The target is a type 11 methyltransferase from Bacillales.

Target sequence: MDKCDYKKFYETVGNLNGWDFSKLQVQSDEPKWDFYDEVKRRAKTTDILLDIGTGGGEKILTIAPSLKFTVGIDLSHAMIQVAKENLKNSNLPNVQFLHMSSDKIGFPANFFDVVSSRHAPFNAKEVARVLNTDGLFLTQQVSEADKLNIKIAFKRG

Starting minibinder: GEEIFESKAFRRLYRFFLKLLDFDPEAAKAFLEELDEFMENGDDSDEEIDEFLRKMRRKNGKQFKGPFDDDDDDDELEELRRRRRR

This is the structural model for those sequences.
């Protein structure tokens, strides 16, 4: 919706989960910027990453070689089948795609070093639960009313 | 069922995945696919999860023998080290 609504939501998430608000970034102008390039830049080669709303996996597959392991999830079974075909064609050994709701992520607490969500809904409590201490949540959302790109990075405390 | 939570059995699956990943990412990848199929059948009891894990340990070989493989008390010391920063 508008920038204020997103900011209020993410402030609430941060307060409930002990996340560091100093990492909250909201950007309204659009330089040449690619969300998955940003994910790659911030991630470490030792990181295990969860990509929420991964779709057909085309974008996450481009950065997965720089990570220890990547899990992509999507609620659409059809998209996951596309993603698995793309994975097969990529020959990457360190990626798996799962048909899974982000409302109940099928991994234990403190499992992922990075969680990413580009234009996909997410459950803040589940994201906080599955992130490791000091883990990073990166999301890019777009306000439909004013086409603002909202970029958020939280460091889990 | 899709109820994956903080159960002791589920944590053993997670530890096994991490061990596989350190050994062979392809094995870890395949493990998650098999786990996903197992969980789609809706069975989330601790007993069924432990049975699944035993099958996966046999399938992935002898290098996973040892105290960690015997009866998995959840390596509590390792868990505590991972959680010490709270």
């Amino acid at each position: 919706m508008d920038k204020c609504d997103y900011k209020k939501f993410y402030e609430t998430v941060g307060n409930l989960n002990g996340w560091d608000f100093s990492k909250l970034q909201v950007q309204s102008d659009e330089p040449k910027w690619d969300f998955y390039d940003e994910v790659k830049r911030r991630a470490k080669t030792t990181d295990i990453l969860l990509d929420i709303g991964t779709g057909g996996g085309e974008k996450i597959l481009t950065i997965a070689p720089s990570l220890k392991f990547t899990v992509g999830i999507d609620l659409s079974h059809a998209m996951i089948q596309v993603a698995k075909e793309n994975l097969k064609n990529s020959n990457l050994p360190n990626v798996q795609f799962l048909h899974m709701s982000s409302d109940k992520i099928g991994f234990p607490a403190n499992f992922f070093d990075v969680v990413s969500s580009r234009h996909a809904p997410f459950n803040a409590k589940e994201v906080a639960r599955v992130l490791n201490t000091d883990g990073l949540f990166l999301t890019q959302q777009v306000s439909e009313a004013d086409k603002l790109n909202i970029k958020i990075a939280f460091k889990r405390g | 069922g899709e109820e994956i939570f903080e159960s002791k059995a589920f944590r053993r699956l997670y530890r096994f995945f991490l061990k596989l990943l350190d050994f062979d990412p392809e094995a870890a990848k395949a493990f998650l696919e098999e786990l996903d199929e197992f969980m789609e059948n809706g069975d989330d009891s601790d007993e069924e999860i432990d049975e699944f894990l035993r099958k996966m340990r046999r399938k992935n070989g002898k290098q996973f023998k040892g105290p960690f493989d015997d009866d998995d008390d959840d390596d509590e010391l390792e868990e505590l080290r991972r959680r010490r920063r709270r």

Every structure and every change in binding here is a computer prediction, not a measurement.

We start with a quick pass on Glu3→Tyr and Leu21→Asp: predicted binding suffers badly. The binder's Glu3 has no steady contact, but its Leu21, in helix 1, rests against the target's Ile48, Lys68 and Phe69. No reliable pose emerges, plausibly because a charged aspartate suits that greasy patch poorly.

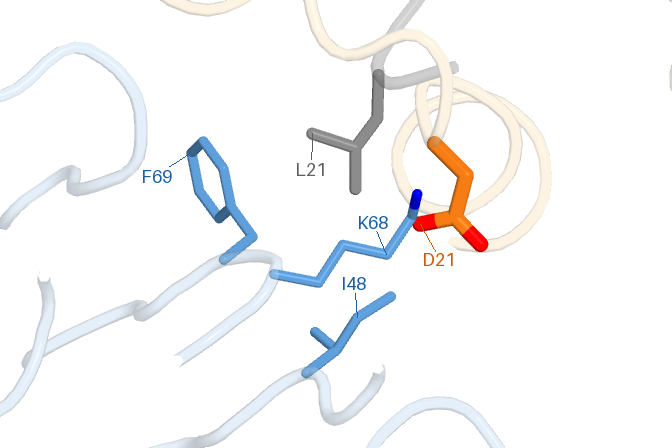
Leu21→Asp, overlaid on the earlier pose by the target's Ile48, Lys68 and Phe69, with the old side chain gray, the new one orange and target residues blue. Here and below, any dashes link polar atoms that lie close in one sampled model; the text counts only contacts that most of the models share.

Carrying Tyr14→Phe and Leu32→Tyr, the binder is predicted to interact far more weakly than the running best, still our starting design. Tyr14 lies against the target's Pro108 and Phe111, and Leu32, in helix 2, against its Phe69, Gln96 and Phe107. One swap removes a hydroxyl and the other adds bulk, but without a trustworthy pose we can't apportion blame.

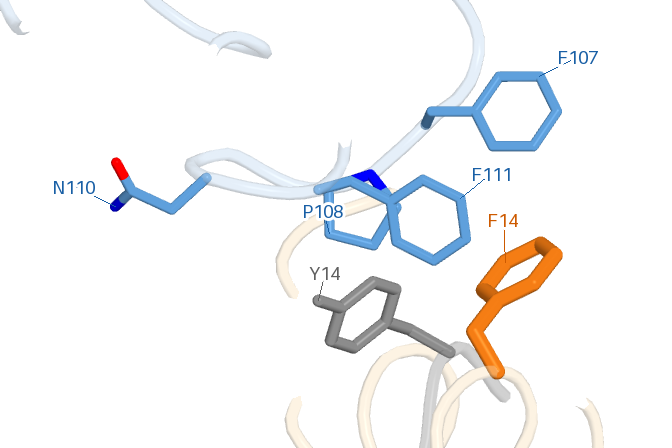
Tyr14→Phe beside the target's Phe107, Pro108, Asn110 and Phe111.

Next we assess Lys29→Phe with Asp36→Met, and the variant is expected to bind far less strongly. The binder's Lys29 touches the target's Phe69, Leu87 and Gln96 and hydrogen-bonds to the backbone of Leu92, while Asp36 touches the target's Leu98. The variant finds no convincing placement. Phenylalanine's ring can't make that bond, which may be part of the reason.

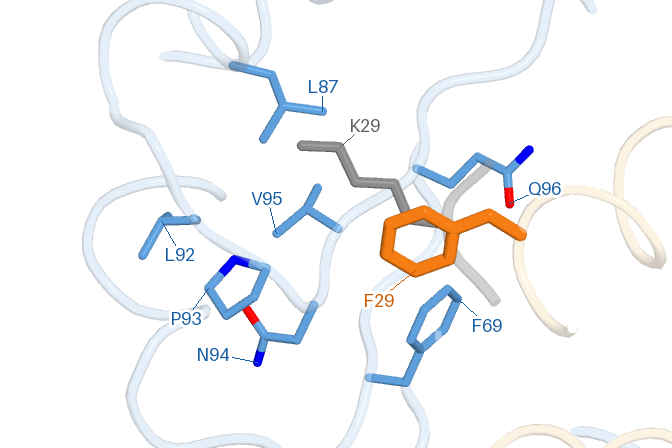
Lys29→Phe near the target's Phe69, Leu87 and residues Leu92 to Gln96.

Introduced together, Glu3→Tyr and Leu21→Glu are a large predicted setback. Again there is no dependable pose. Both acids now tried at binder position 21 fare badly, suggesting that the target's Ile48 and Phe69 want a hydrophobic partner, though Tyr3 accompanies both and could contribute.

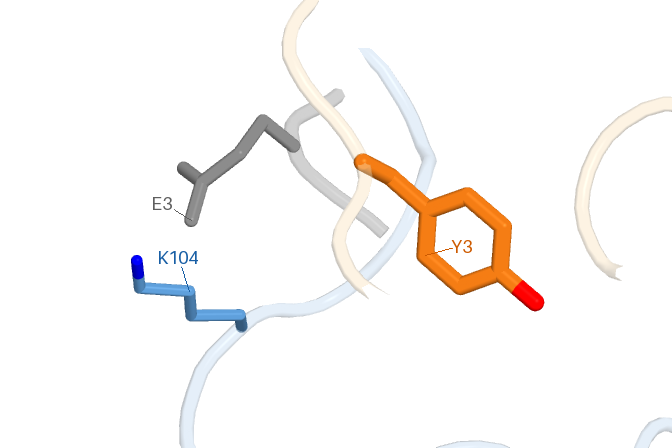
Glu3→Tyr, overlaid on the earlier pose near the target's Lys104.

A quick look at Glu3→Ser with Lys29→Gln: the pair seems to help predicted binding. Ser3 picks up a contact with the target's Arg129. Gln29 keeps the contact with the target's Phe69 and the bonds to Leu92 and Gln96, touches Pro93 rather than Leu87, and adds a hydrogen bond to the backbone of Val95. An amide both donates and accepts, which probably suits this exposed backbone.

Elsewhere, the binder's Asp36 gains a salt bridge to the target's Lys84, and its Pro25 loses touch with Asn94. We can't split the credit, and both swaps go into the new running best.

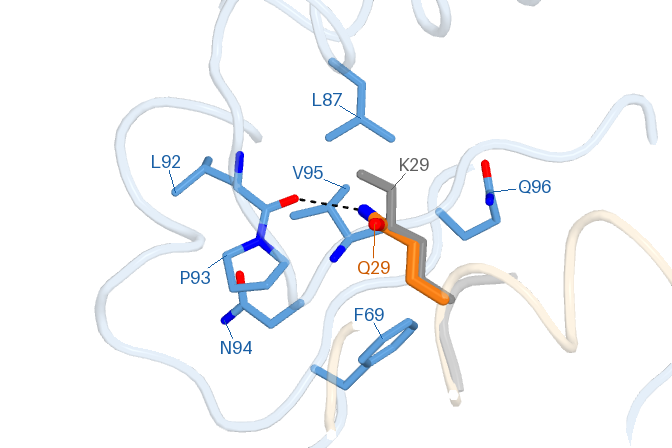
Lys29→Gln near the target's Phe69, Leu87 and residues Leu92 to Gln96.

With Pro25→Ala and Leu32→Val, the modelled interaction is much weaker than the running best's. Ala25 still touches the target's Pro93, and Val32 its Phe69, Gln96 and Phe107. But the pose shifts: the binder's Phe5 leaves the target's Ile105 and Gly106, and its Glu6 loses a hydrogen bond to Ala109. Perhaps the shorter valine makes the binder settle differently.

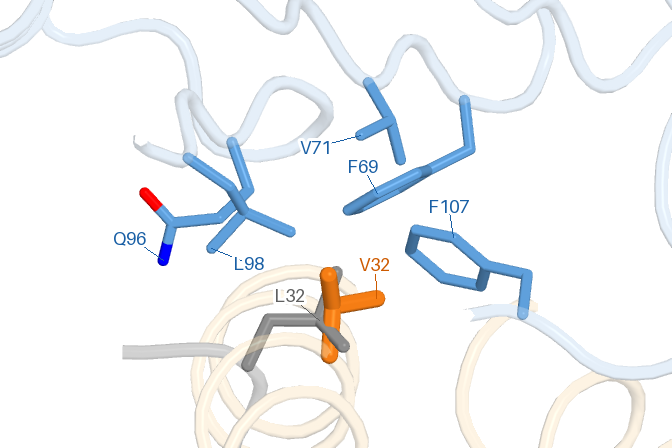
Leu32→Val among the target's Phe69, Val71, Gln96, Leu98 and Phe107.

For Phe5→Tyr with Glu26→Arg, the prediction is binding about as strong as the running best's. In the binder's opening loop, Tyr5 keeps the target's Ile105 and Gly106 but drops Lys104. Arg26 stays on the target's Pro93 and adds hydrogen bonds to Asn91. Extra bonds needn't bring a net gain, and neither swap is kept.

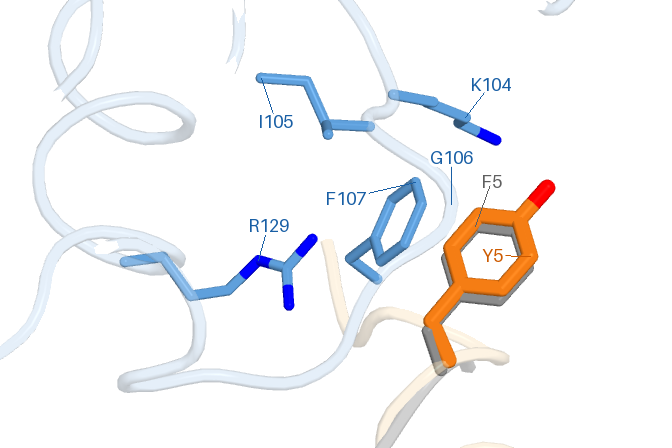
Phe5→Tyr beside the target's Lys104, Ile105, Gly106, Phe107 and Arg129.

Glu6→Ile and Leu21→Tyr together are a setback for computed binding. The binder's Glu6 normally touches the target's Pro108 and Ala109, hydrogen-bonds to Ala109's backbone and forms a salt bridge with Arg129. Isoleucine's side chain can make neither bond. The binder adopts a different pose, with Ile6 against the target's Glu38 and Leu138 and Tyr21 lacking any steady partner.

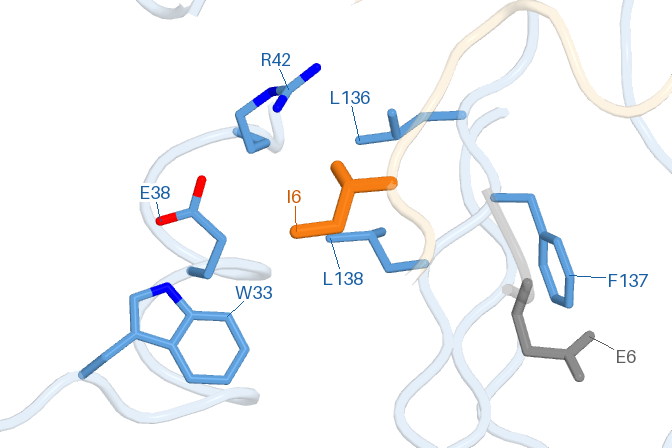
Glu6→Ile, with the old binder overlaid on the new pose, near the target's Trp33, Glu38, Arg42 and Leu136 to Leu138.

On a quick pass, Leu18→Ile with Glu26→Arg seems neutral for predicted binding. Ile18 meets the target's Phe111 as leucine does, so an equally large hydrophobic side chain apparently serves. Arg26 touches only the target's Pro93 this time, which casts doubt on those Asn91 bonds. The running best stands.

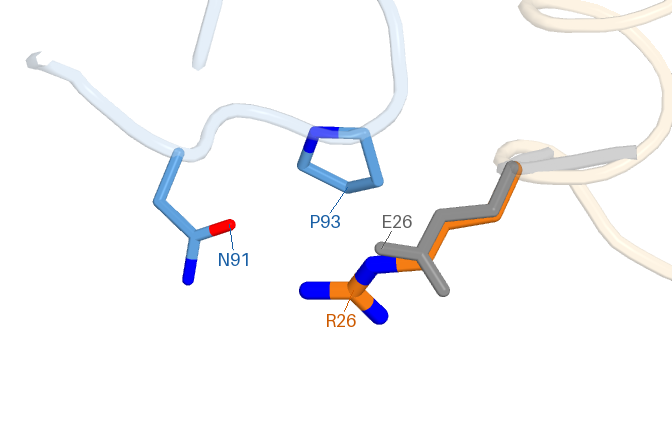
Glu26→Arg beside the target's Asn91 and Pro93.

Carrying Phe5→Leu and Leu32→Phe, the binder is expected to hold the target far more weakly. Leu5 keeps the target's Lys104 and Gly106 but loses Ile105, and the binder's neighboring Glu6 lets go of Ala109 and Arg129. Phe32 keeps leucine's partners. Every replacement of Leu32 so far accompanies a large drop, hinting at a snug fit, though none comes alone.

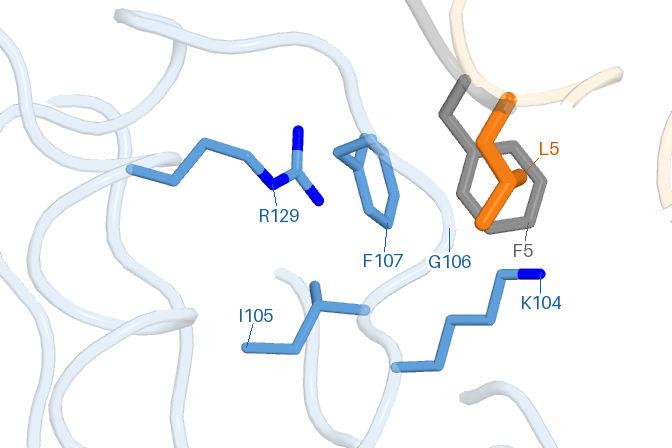
Phe5→Leu beside the target's Lys104, Ile105, Gly106, Phe107 and Arg129.

When we assess Tyr14→Met with Pro25→Ala, the variant is predicted to bind more strongly than the running best. Met14 gives up a hydrogen bond that Tyr14 makes in the running best to the target's Gly106 backbone, but still covers Phe107, Pro108 and Phe111. The binder's Phe10 now reaches the target's Gly106 and Pro108, perhaps because flexible methionine leaves room. Ala25 trades the target's Pro93 for Asn94.

Both swaps are carried forward. With Ala25 acceptable here, Val32 looks the likelier cause of the drop when those two were paired.

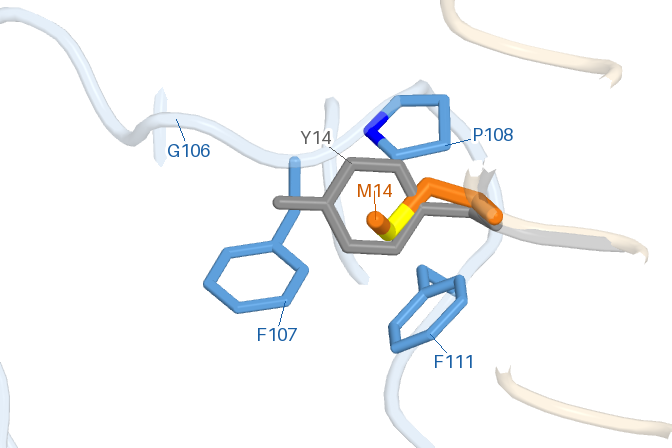
Tyr14→Met against the target's Gly106, Phe107, Pro108 and Phe111.

Introduced into this new running best, Arg58→Lys and Asp70→Glu are a neutral change for predicted binding. Both preserve charge, and neither position, in helix 3 and a loop, steadily touches the target before or after. We keep neither.

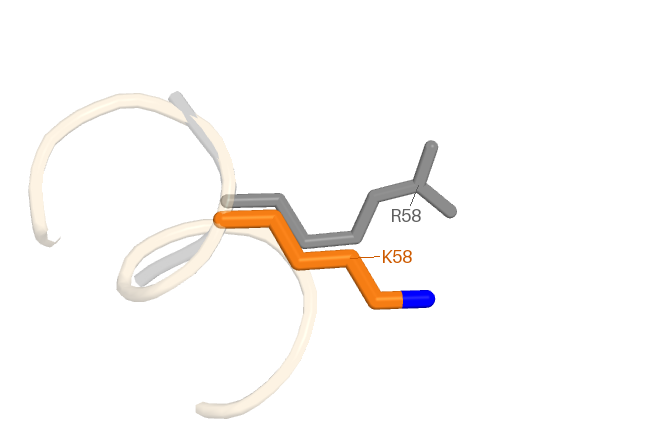
Arg58→Lys, with no target residue close enough to draw.

Now a quick pass on Glu6→Asp and Glu26→Ala: modelled binding seems unchanged. Asp6 loses the packing against the target's Pro108 and Ala109, yet keeps the Ala109 hydrogen bond and the Arg129 salt bridge. That suggests the carboxylate matters more than the length. Binder position 26 only grazes the target's Pro93 either way, and the running best stays.

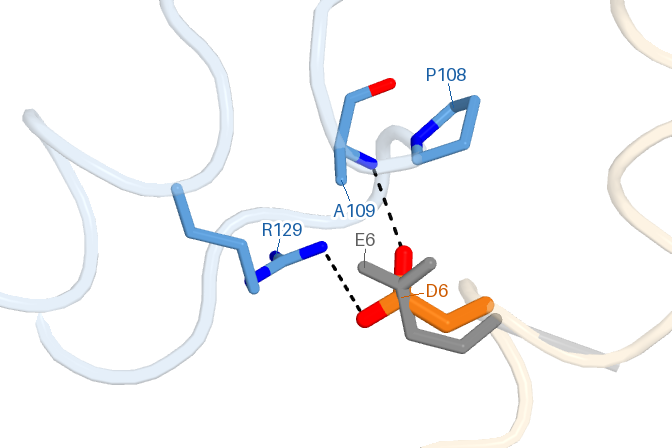
Glu6→Asp beside the target's Pro108, Ala109 and Arg129.

With Phe5→Leu and Ala25→Ser, the predicted interaction is weaker than the running best's. Ser25 keeps the target's Asn94 and bonds to the backbone of Pro93, as the binder's Glu26 now does, while the binder's Arg84 reaches the target's Ile48. But Leu5 touches only the target's Gly106, and Glu6 again loses Ala109 and Arg129. Both Leu5 variants share that loss, so an aromatic ring may help steady this loop.

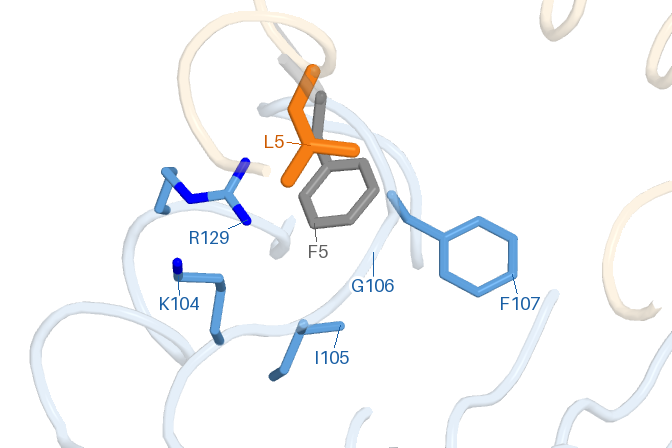
Phe5→Leu near the target's Lys104, Ile105, Gly106, Phe107 and Arg129.

Assessed next, the variant with Gln29→Arg and Arg86→Gln is expected to bind about as strongly as the running best. Arg29 loses the hydrogen bond to the target's Val95 but keeps those to Leu92 and Gln96, and still leans on Phe69. A long side chain with a donor at its tip seems sufficient. Binder position 86 has no lasting contact either way, and neither swap is adopted.

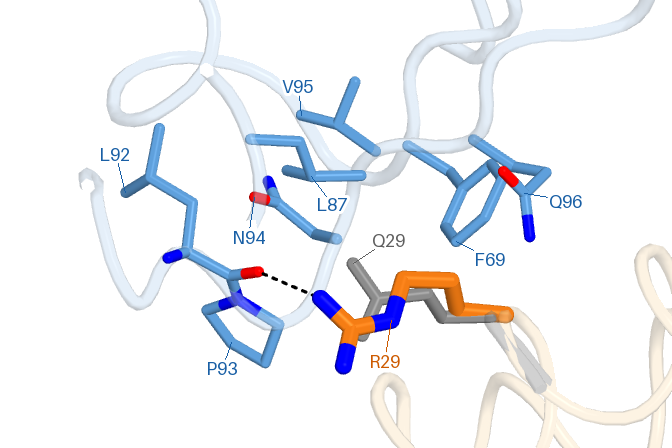
Gln29→Arg near the target's Phe69, Leu87 and residues Leu92 to Gln96.

Arg11→Leu and Arg86→Glu together are a major setback for predicted binding. The binder's Arg11 touches the target's Pro108, Arg86 has no steady partner, and the variant yields no credible pose. Those contacts don't explain so large a drop.

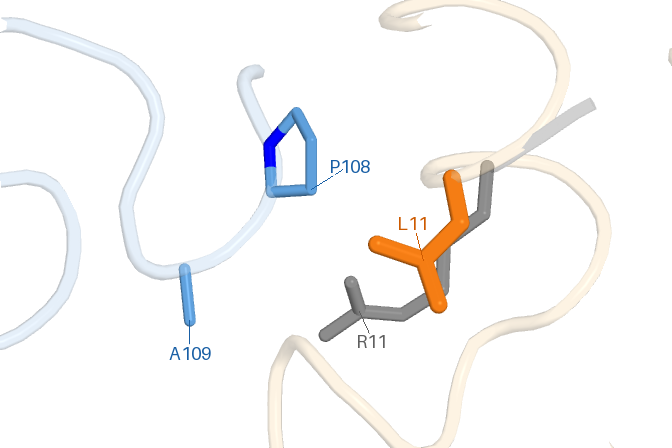
Arg11→Leu, overlaid on the earlier pose near the target's Pro108 and Ala109.

A quick look at Arg11→Gln with Glu26→Gly: predicted binding seems to hold level. Gln11 just brushes the target's Pro108, Gly26 skims its Pro93 as glutamate does, and the binder's Asp22 forms a salt bridge with the target's Lys68. Arginine itself therefore looks dispensable at position 11, at least with a polar substitute. The running best is unchanged.

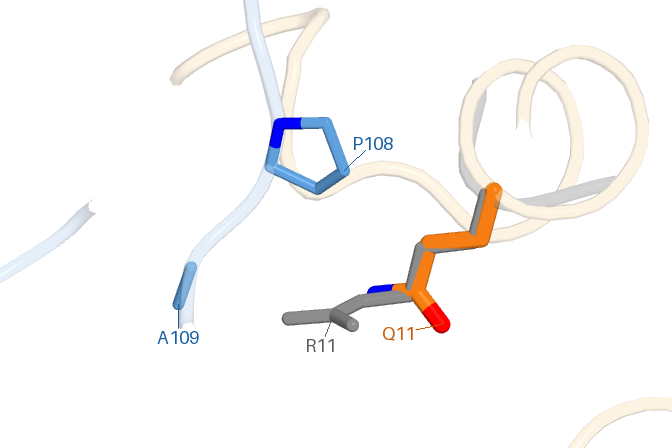
Arg11→Gln beside the target's Pro108 and Ala109.

Carrying Leu18→Val and Ala25→Ser, the binder makes a far weaker modelled interaction. Val18 still touches the target's Phe111, and Ser25 again keeps Asn94 and bonds to Pro93's backbone, but the binder's Glu6 loses Ala109. Valine may be too small where isoleucine suffices. Both Ser25 variants also lose that Ala109 contact, though, so serine could share the blame.

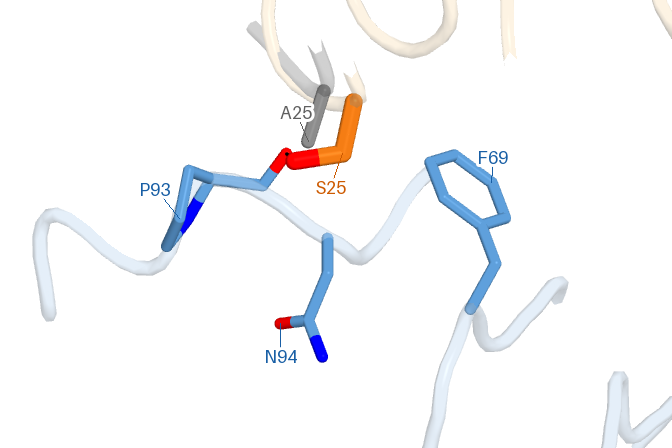
Ala25→Ser near the target's Phe69, Pro93 and Asn94.

The best design overall carries Glu3→Ser, Tyr14→Met, Pro25→Ala and Lys29→Gln. It is predicted to bind better than the start, with a confidently modelled interface.

Final sequence: GESIFESKAFRRLMRFFLKLLDFDAEAAQAFLEELDEFMENGDDSDEEIDEFLRKMRRKNGKQFKGPFDDDDDDDELEELRRRRRR

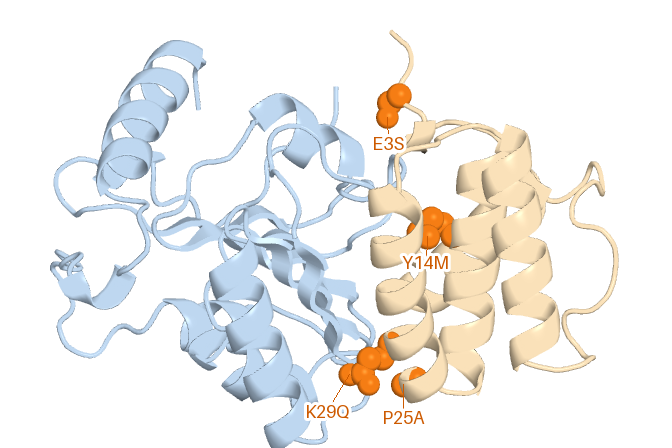
The final complex, target pale blue and binder pale orange, with side chains that differ from the start as orange spheres.

So what does this target want? Remembering that the swaps come in pairs, the predictions favor hydrophobic cover for its Ile48, Phe69, Phe107, Pro108 and Phe111. The binder supplies that with Phe10, Met14, Phe17, Leu21, Leu32, and leucine or isoleucine at 18.

Around that core, they favor an aromatic ring at binder position 5 against the target's Ile105 and Gly106, and an acid at 6 for its Ala109 backbone and Arg129. At binder position 29 they favor a long hydrogen-bond donor, glutamine or arginine, for the target's backbone around Leu92. Alanine suits binder position 25, position 11 does well with arginine or glutamine, and 26 is permissive.

They argue against acids or tyrosine at binder position 21, resizing Leu32, leucine at 5 or 11, valine at 18, serine at 25 and phenylalanine at 29. Above all, avoid loosening the binder's Glu6 from the target's Ala109, a loss that repeatedly accompanies weaker predicted binding.